The starting design was a 73-residue helical minibinder directed at a PadR family transcriptional regulator. All structures and binding effects described here were computed rather than measured.

Target sequence: MDKQMDLLQGTLDMLILKAVSLGPLHGYGILLRIQQISKDRLEIQQGSLYPALYRLEHQGWIASEWGESENKRKAKYYRLTAAGKRKLQTEAEKWNRMADVIAGVLRSTPEEV

Starting design: SMTPVEALFELLDRVEARDGASLSDEERDRFADARAHLSGDAPDREDYHEALDALEDRMTPDDFALLERVFNQ

The two are predicted to dock like this:
Amino acid sequence: MDKQMDLLQGTLDMLILKAVSLGPLHGYGILLRIQQISKDRLEIQQGSLYPALYRLEHQGWIASEWGESENKRKAKYYRLTAAGKRKLQTEAEKWNRMADVIAGVLRSTPEEV
Amino acid sequence: SMTPVEALFELLDRVEARDGASLSDEERDRFADARAHLSGDAPDREDYHEALDALEDRMTPDDFALLERVFNQ
């Protein structure tokens, strides 16, 4: 499958937390990490990324500090906080449960109604 | 309609007009670097992220709204 998919509404924050959990990243790196893990099947819009980074930082789930990117550009690096680790775990568990519920509904048969 | 590069220059202009007297030397340097790279022949996603990183701490809800309108078209 080489088609890109739009993100489901409400999933971007969880994906950012996951990407940062795998190691500190600047914003461009977060975008690339999500694309890499999804094998280029997800496209993340820059216009959605930065409002999400702002929200996640002000909620205390990620923290940032200035550093230098691979190309010697000034960049903010984000890391997951302790509260962010708990948030990620909770959101991932909720997502997995919802996916199982939806899959069950989609597999339902006339006998089950 | 406004391009991503035009939106980033608009945001840099807004912050400098609003907060210019209070920008730190480091913030001024980041803005200057961002403007220089955006002014190049073919600004790319890294140049866009550099500008957005520099702007982030100074952006208002209206500034984020402009960003979303232009980059999510």

Helix 3 of the binder formed the middle of the interface. Its His49, Leu52 and Asp53 gathered around target Tyr50, while its acidic side chains paired with target Arg73 and Lys76. Helix 2 reached the target's strand residues Trp66, Arg73 and Lys74. Helix 4 lay along a helical stretch of the target running from Gln46 to Tyr54. Each step below modified the incumbent, meaning the best design up to that point, and was judged against it.

## Step 1: p.Glu46Gly

The substitution p.Glu46Gly in helix 3 was predicted to weaken binding greatly. Binder Glu46 had rested against target Tyr28, Asn71 and Arg73 and hydrogen bonded to Asn71. Glycine removes the side chain and loosens a helix, which this particular design may have been unable to absorb. The variant could not be placed reliably on the target and was dropped.

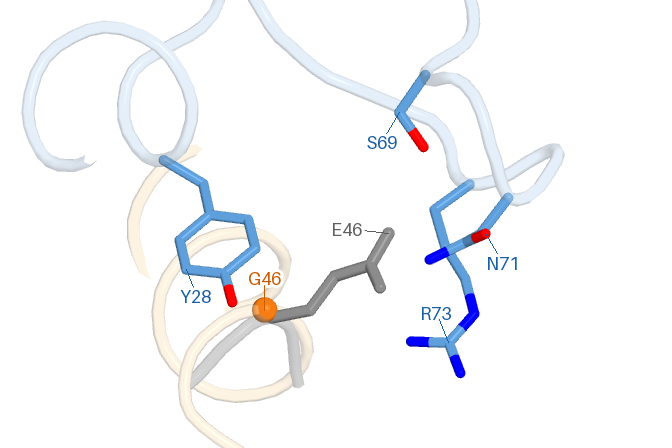
The p.Glu46Gly variant is laid onto the incumbent's pose, with the old side chain gray, the new residue orange and target Tyr28, Ser69, Asn71 and Arg73 blue. Here and below, any dashes link polar atoms that lie close in one sampled model; the text counts only contacts that most of the models share.

## Step 2: p.Glu46Asp + p.Ala54Ile

Combining p.Glu46Asp + p.Ala54Ile gave a large predicted loss, with no dependable model of the complex. Aspartate keeps the charge but may have been too short to reach target Asn71. Further along helix 3, a bulky isoleucine replaced an alanine that had only grazed target Trp66. Both new residues favor helices less than the old ones, and their effects could not be separated.

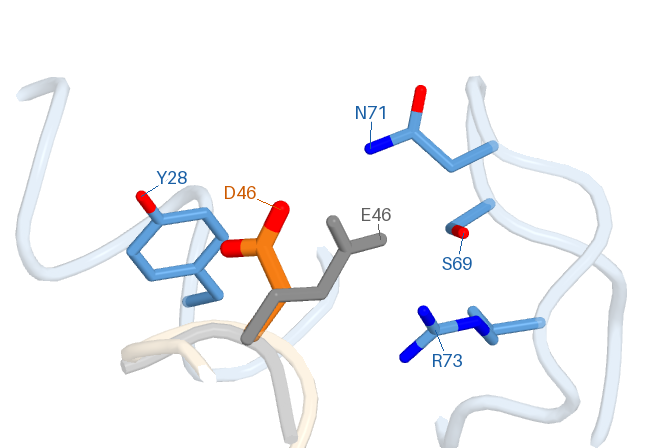
The p.Glu46Asp substitution is overlaid on the incumbent's pose near target Tyr28, Asn71 and Arg73.

## Step 3: p.Glu46Tyr + p.Glu50Gln

The pair p.Glu46Tyr + p.Glu50Gln was predicted to weaken binding. Both binder glutamates had touched target Arg73, and Glu50 had formed a salt bridge with it. Removing negative charge around that arginine was a plausible cause, though the variant's placement was uncertain and neither substitution could be blamed alone.

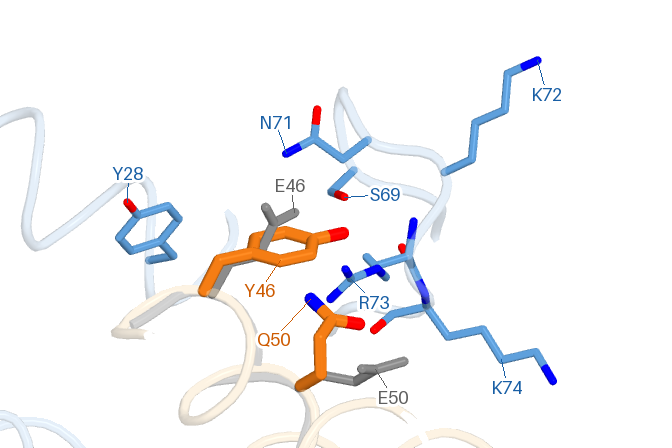
The p.Glu46Tyr + p.Glu50Gln variant is superimposed on the incumbent's pose beside target Tyr28, Asn71, Arg73 and Lys74.

## Step 4: p.Asp57Phe

A predicted loss followed p.Asp57Phe in helix 3. Binder Asp57 had made a salt bridge with target Lys76, which an uncharged ring cannot reproduce. That missing charge pair probably mattered, but the modelled complex was too uncertain to show where the phenylalanine went.

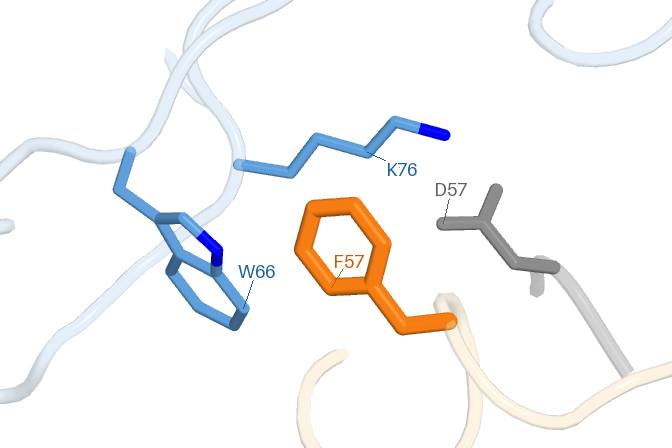
The p.Asp57Phe substitution is shown with target Trp66 and Lys76.

## Step 5: p.Asp53Glu

Predicted binding was essentially unchanged by p.Asp53Glu, so the incumbent stayed. Binder Asp53 had touched target Tyr50, Trp66 and Lys76, hydrogen bonding to Tyr50 and the Lys76 backbone. The longer glutamate still touched Tyr50 but bonded to target His26 and the Tyr28 backbone instead. Elsewhere, binder Glu26 gained a salt bridge to target Lys74, while contacts with target Trp66, Asn71 and Arg73 lapsed. The exchanges appeared to cancel.

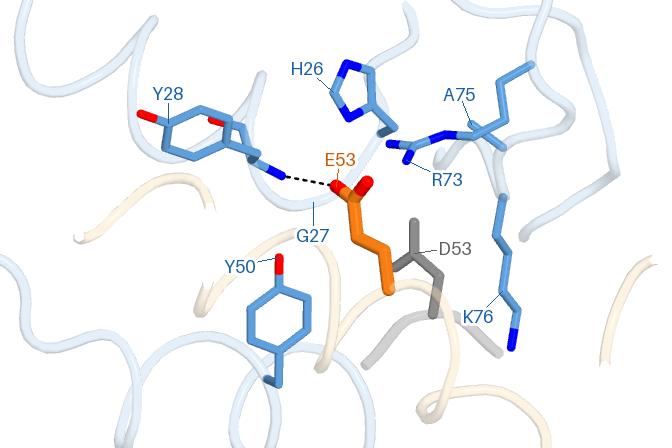
The p.Asp53Glu substitution appears among target His26, Tyr28, Tyr50 and Lys76.

## Step 6: p.Glu46Leu + p.Ala54Asn

Together, p.Glu46Leu + p.Ala54Asn were predicted to weaken binding. Leucine kept the contact with target Tyr28 but not those with the polar Asn71 and Arg73, and binder Asn54 found no lasting partner. Binder Asp53 also left target Trp66. New interactions, including a salt bridge from binder Glu26 to target Lys74, evidently did not compensate. Either substitution could have been responsible.

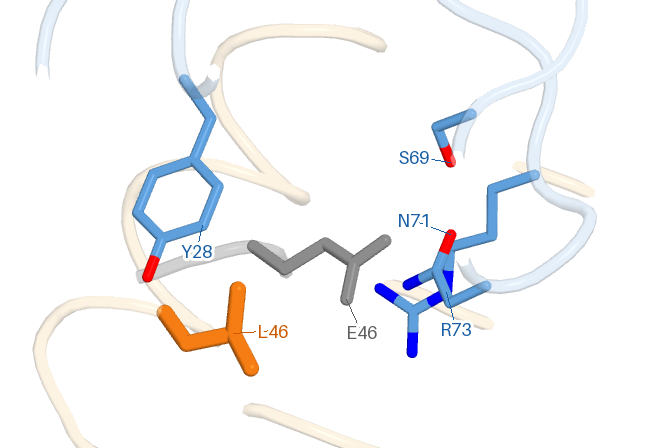
The p.Glu46Leu substitution is drawn with target Tyr28, Ser69, Asn71 and Arg73.

## Step 7: p.Arg45Glu + p.Tyr48Glu

With p.Arg45Glu + p.Tyr48Glu, the predicted loss was large. Binder Arg45 had leaned on target Tyr28, hydrogen bonded to Gln35 and made a backbone hydrogen bond with Gln46, while binder Tyr48 had covered that same Gln46. The pair removed an aromatic surface and added negative charge to the already acidic helix 3. No trustworthy pose emerged, and this step alone could not assign the cause.

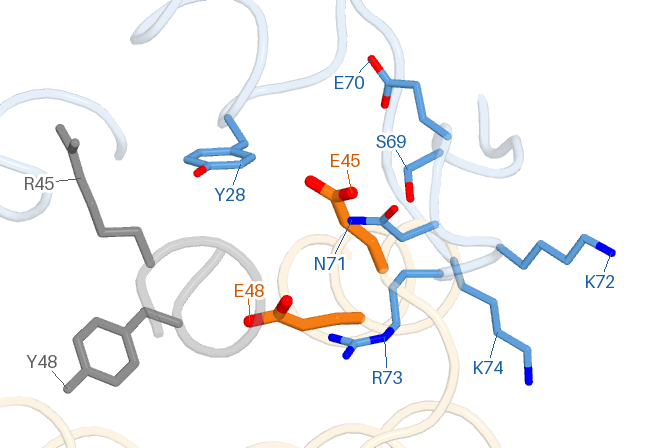
The p.Arg45Glu + p.Tyr48Glu variant is laid over the incumbent's pose with target Tyr28 and Ser69 through Lys74.

## Step 8: p.His37Tyr

In helix 2, p.His37Tyr was predicted to weaken binding sharply. Binder His37 had sat against target Arg73, which was also engaged by the acidic residues of helix 3. The larger tyrosine ring may have crowded this arrangement, although there was no reliable complex to confirm it.

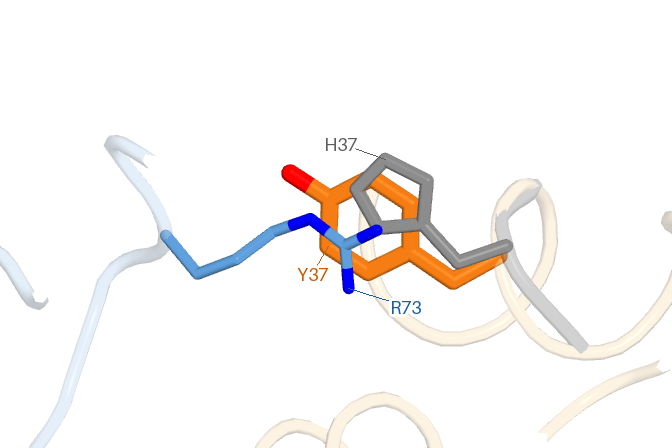
The p.His37Tyr variant is overlaid on the incumbent's pose next to target Arg73.

## Step 9: p.Asp47Ile

The substitution p.Asp47Ile brought a predicted loss, leaving the starting design as the incumbent. Binder Asp47 had formed a salt bridge with target Arg73, whereas isoleucine made no persistent contact. Binder His37 also lost its hold on Arg73, and binder Arg30 came close to that like charge. These shifts suggested that the aspartate helped organize the surroundings of the target arginine.

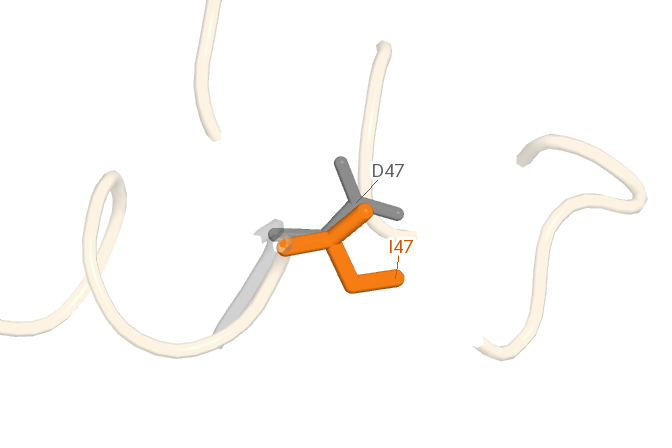
The p.Asp47Ile site is shown with the old binder laid onto the new pose and no target residue near enough to draw.

## Step 10: p.Tyr48Trp

In helix 3, p.Tyr48Trp was predicted to strengthen binding, and the variant became the incumbent. Tryptophan lay against target Gln46 just as tyrosine had. In helix 4, binder Asn72 gained contact with target Gln45 and a hydrogen bond to the Gly47 backbone, while binder Phe71 left Gly47. Since position 48 kept its partner, the broader ring may have helped by adjusting how the neighboring helix sat.

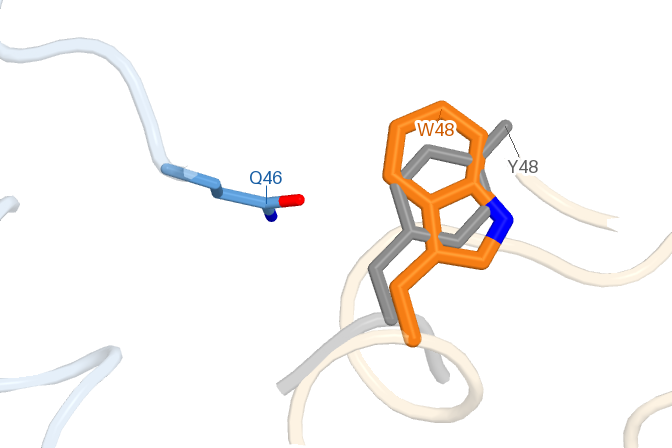
The p.Tyr48Trp substitution is shown beside target Gln46.

## Step 11: p.Phe64Leu

Made on the new incumbent, p.Phe64Leu produced a large predicted loss. From helix 4, binder Phe64 had covered target Tyr50, Pro51 and Tyr54. Tyrosine and proline rings make good partners for a flat aromatic face, and the smaller, branched leucine probably could not fill the same space. The variant had no well-defined placement and was set aside.

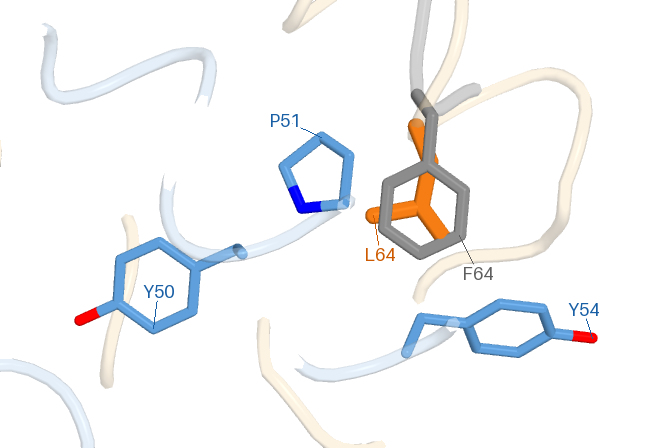
The p.Phe64Leu substitution appears with target Tyr50, Pro51 and Tyr54.

## Step 12: p.Arg45Glu

On its own, p.Arg45Glu gave a predicted gain and was carried forward with Trp48. In the incumbent, binder Arg45 had simply rested on target Tyr28, and glutamate did likewise. Binder Glu56 gained contact with target Tyr54, binder Leu67 and Glu68 reached target Gly47, and binder Glu46 lost a hydrogen bond to target Ser69.

The local contact did not explain the gain, though extra negative charge may have suited the site's basic residues. The result pointed to p.Tyr48Glu as the likelier problem in step 7, with the caveat that the backgrounds differed.

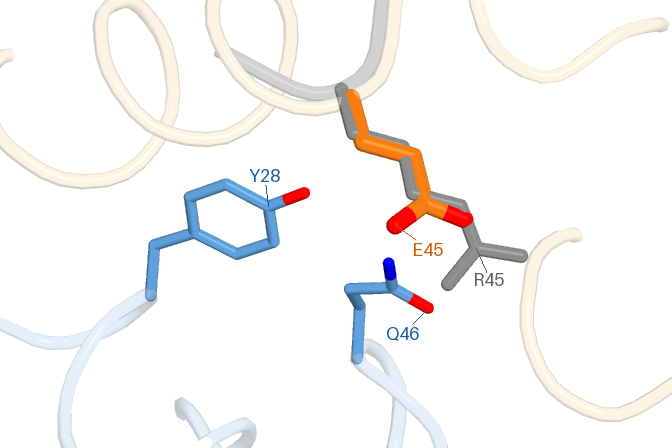
The p.Arg45Glu substitution is drawn with target Tyr28 and Gln46.

## Step 13: p.Glu56Val + p.Arg58Phe

The helix 3 pair p.Glu56Val + p.Arg58Phe was predicted to strengthen binding, and both joined the incumbent. Binder Glu56 had touched target Tyr54 and formed a salt bridge with Lys76, but it also lay near the like-charged target Glu57. Valine nestled against target Tyr50, Tyr54 and Lys76. Binder Leu52 gained contact with target Gln46, and binder Glu68 left target Pro51.

Nonpolar packing and relief of repulsion may have outweighed the lost salt bridge. Position 58 had no stable target contact before or after, but an indirect contribution from it could not be excluded.

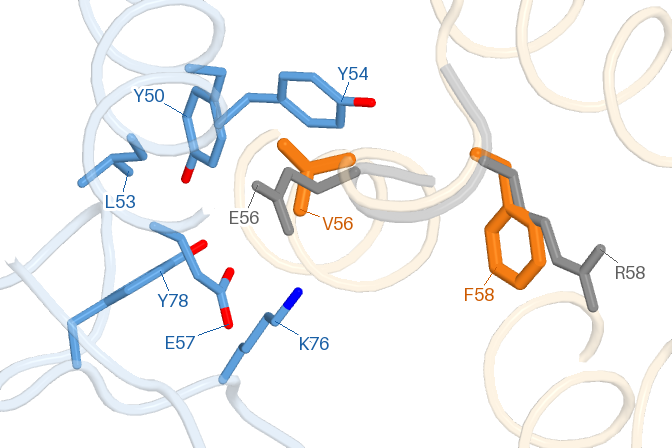
The p.Glu56Val + p.Arg58Phe substitutions are shown with target Tyr50, Tyr54, Glu57 and Lys76.

## Step 14: p.Glu68Leu

In helix 4, p.Glu68Leu left predicted binding about the same and was not kept. Binder Glu68 had only brushed target Gly47, and leucine settled against it more fully. Glycine offers little surface to bury, which may be why the closer contact brought no clear benefit.

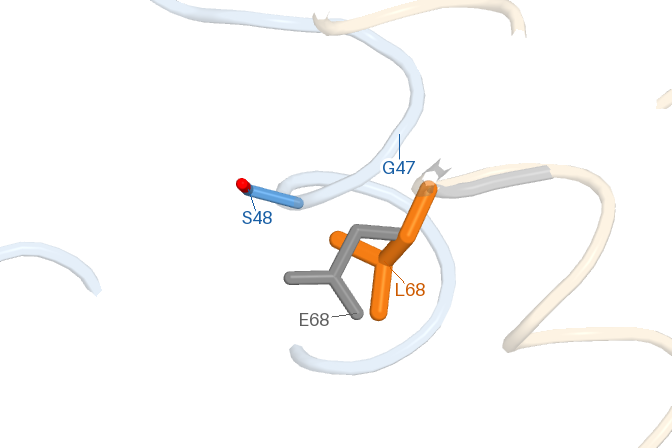
The p.Glu68Leu substitution appears beside target Gly47 and Ser48.

## Step 15: p.His49Val

A predicted loss came with p.His49Val in helix 3, so the histidine stayed. It had touched target Tyr28, Gln46 and Tyr50 and hydrogen bonded to Gln46 and Tyr50. Valine retained only Tyr28, and binder Phe71 also slipped off target Gln46. A new hydrogen bond from binder Glu45 to target Tyr28 apparently could not make up for the reach and polarity of the histidine ring.

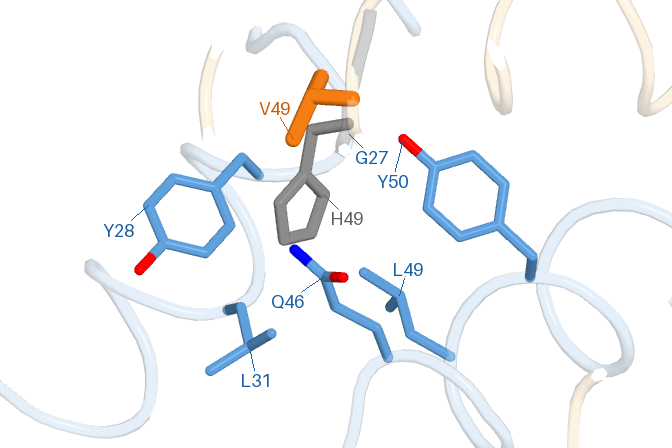
The p.His49Val substitution is shown among target Tyr28, Leu31, Gln46 and Tyr50.

## Step 16: p.Glu46Gly

Repeated on the current incumbent, p.Glu46Gly made no appreciable difference to predicted binding and was not adopted. Binder Glu46 had touched target Asn71 and Arg73 and hydrogen bonded to Asn71, while glycine merely skimmed target Tyr28. The contrast with the large predicted loss in step 1 suggested that the intervening substitutions had made the interface less dependent on this position.

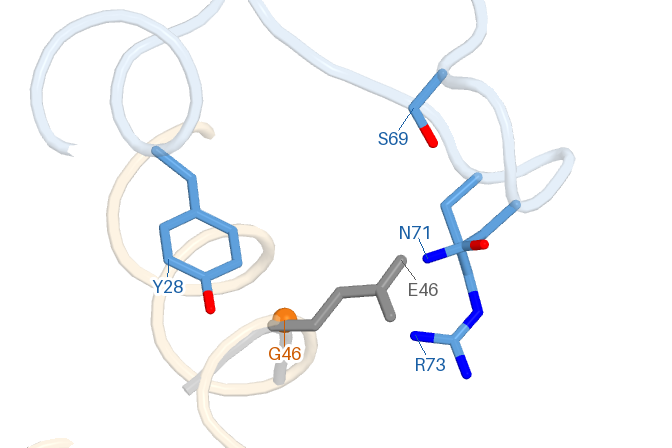
The p.Glu46Gly substitution is drawn with target Tyr28, Ser69, Asn71 and Arg73.

## The final design and the target's preferences

The best design of the series came from step 13 and carried p.Arg45Glu + p.Tyr48Trp + p.Glu56Val + p.Arg58Phe. It showed a large predicted gain over the start, and its interface was modelled with confidence.

Final design: SMTPVEALFELLDRVEARDGASLSDEERDRFADARAHLSGDAPDEEDWHEALDALVDFMTPDDFALLERVFNQ

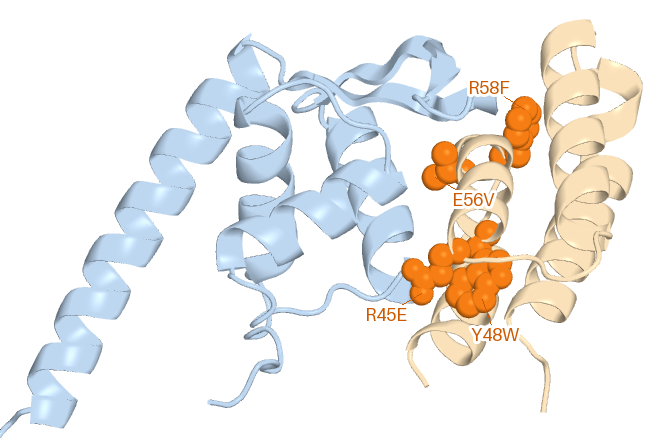
The whole final complex is shown with the target pale blue, the binder pale orange and the side chains that differ from the start as orange spheres.

The predictions favored acidic side chains facing the target's basic strand residues: binder Asp47 and Glu50 at target Arg73, binder Asp57 at target Lys76, and the untested binder Asp33 at target Lys74. Over target Tyr50, Pro51 and Tyr54, they favored nonpolar packing, with an aromatic ring at binder position 64 and valine at 56, the latter tested only alongside Phe58. Near target Tyr28 and Gln46, they preferred a hydrogen-bonding histidine at binder position 49, glutamate over arginine at 45, and tryptophan at 48, although that ring was not among the final design's direct contacts.

Binder position 53 accepted either acidic residue, 68 accepted leucine, and 46 tolerated glycine only in the improved background. The changes to avoid, by these predictions, were hydrophobic replacements for binder Asp47 or Asp57, smaller aliphatic side chains in place of His49 or Phe64, tyrosine in place of His37, and probably an acidic residue at position 48.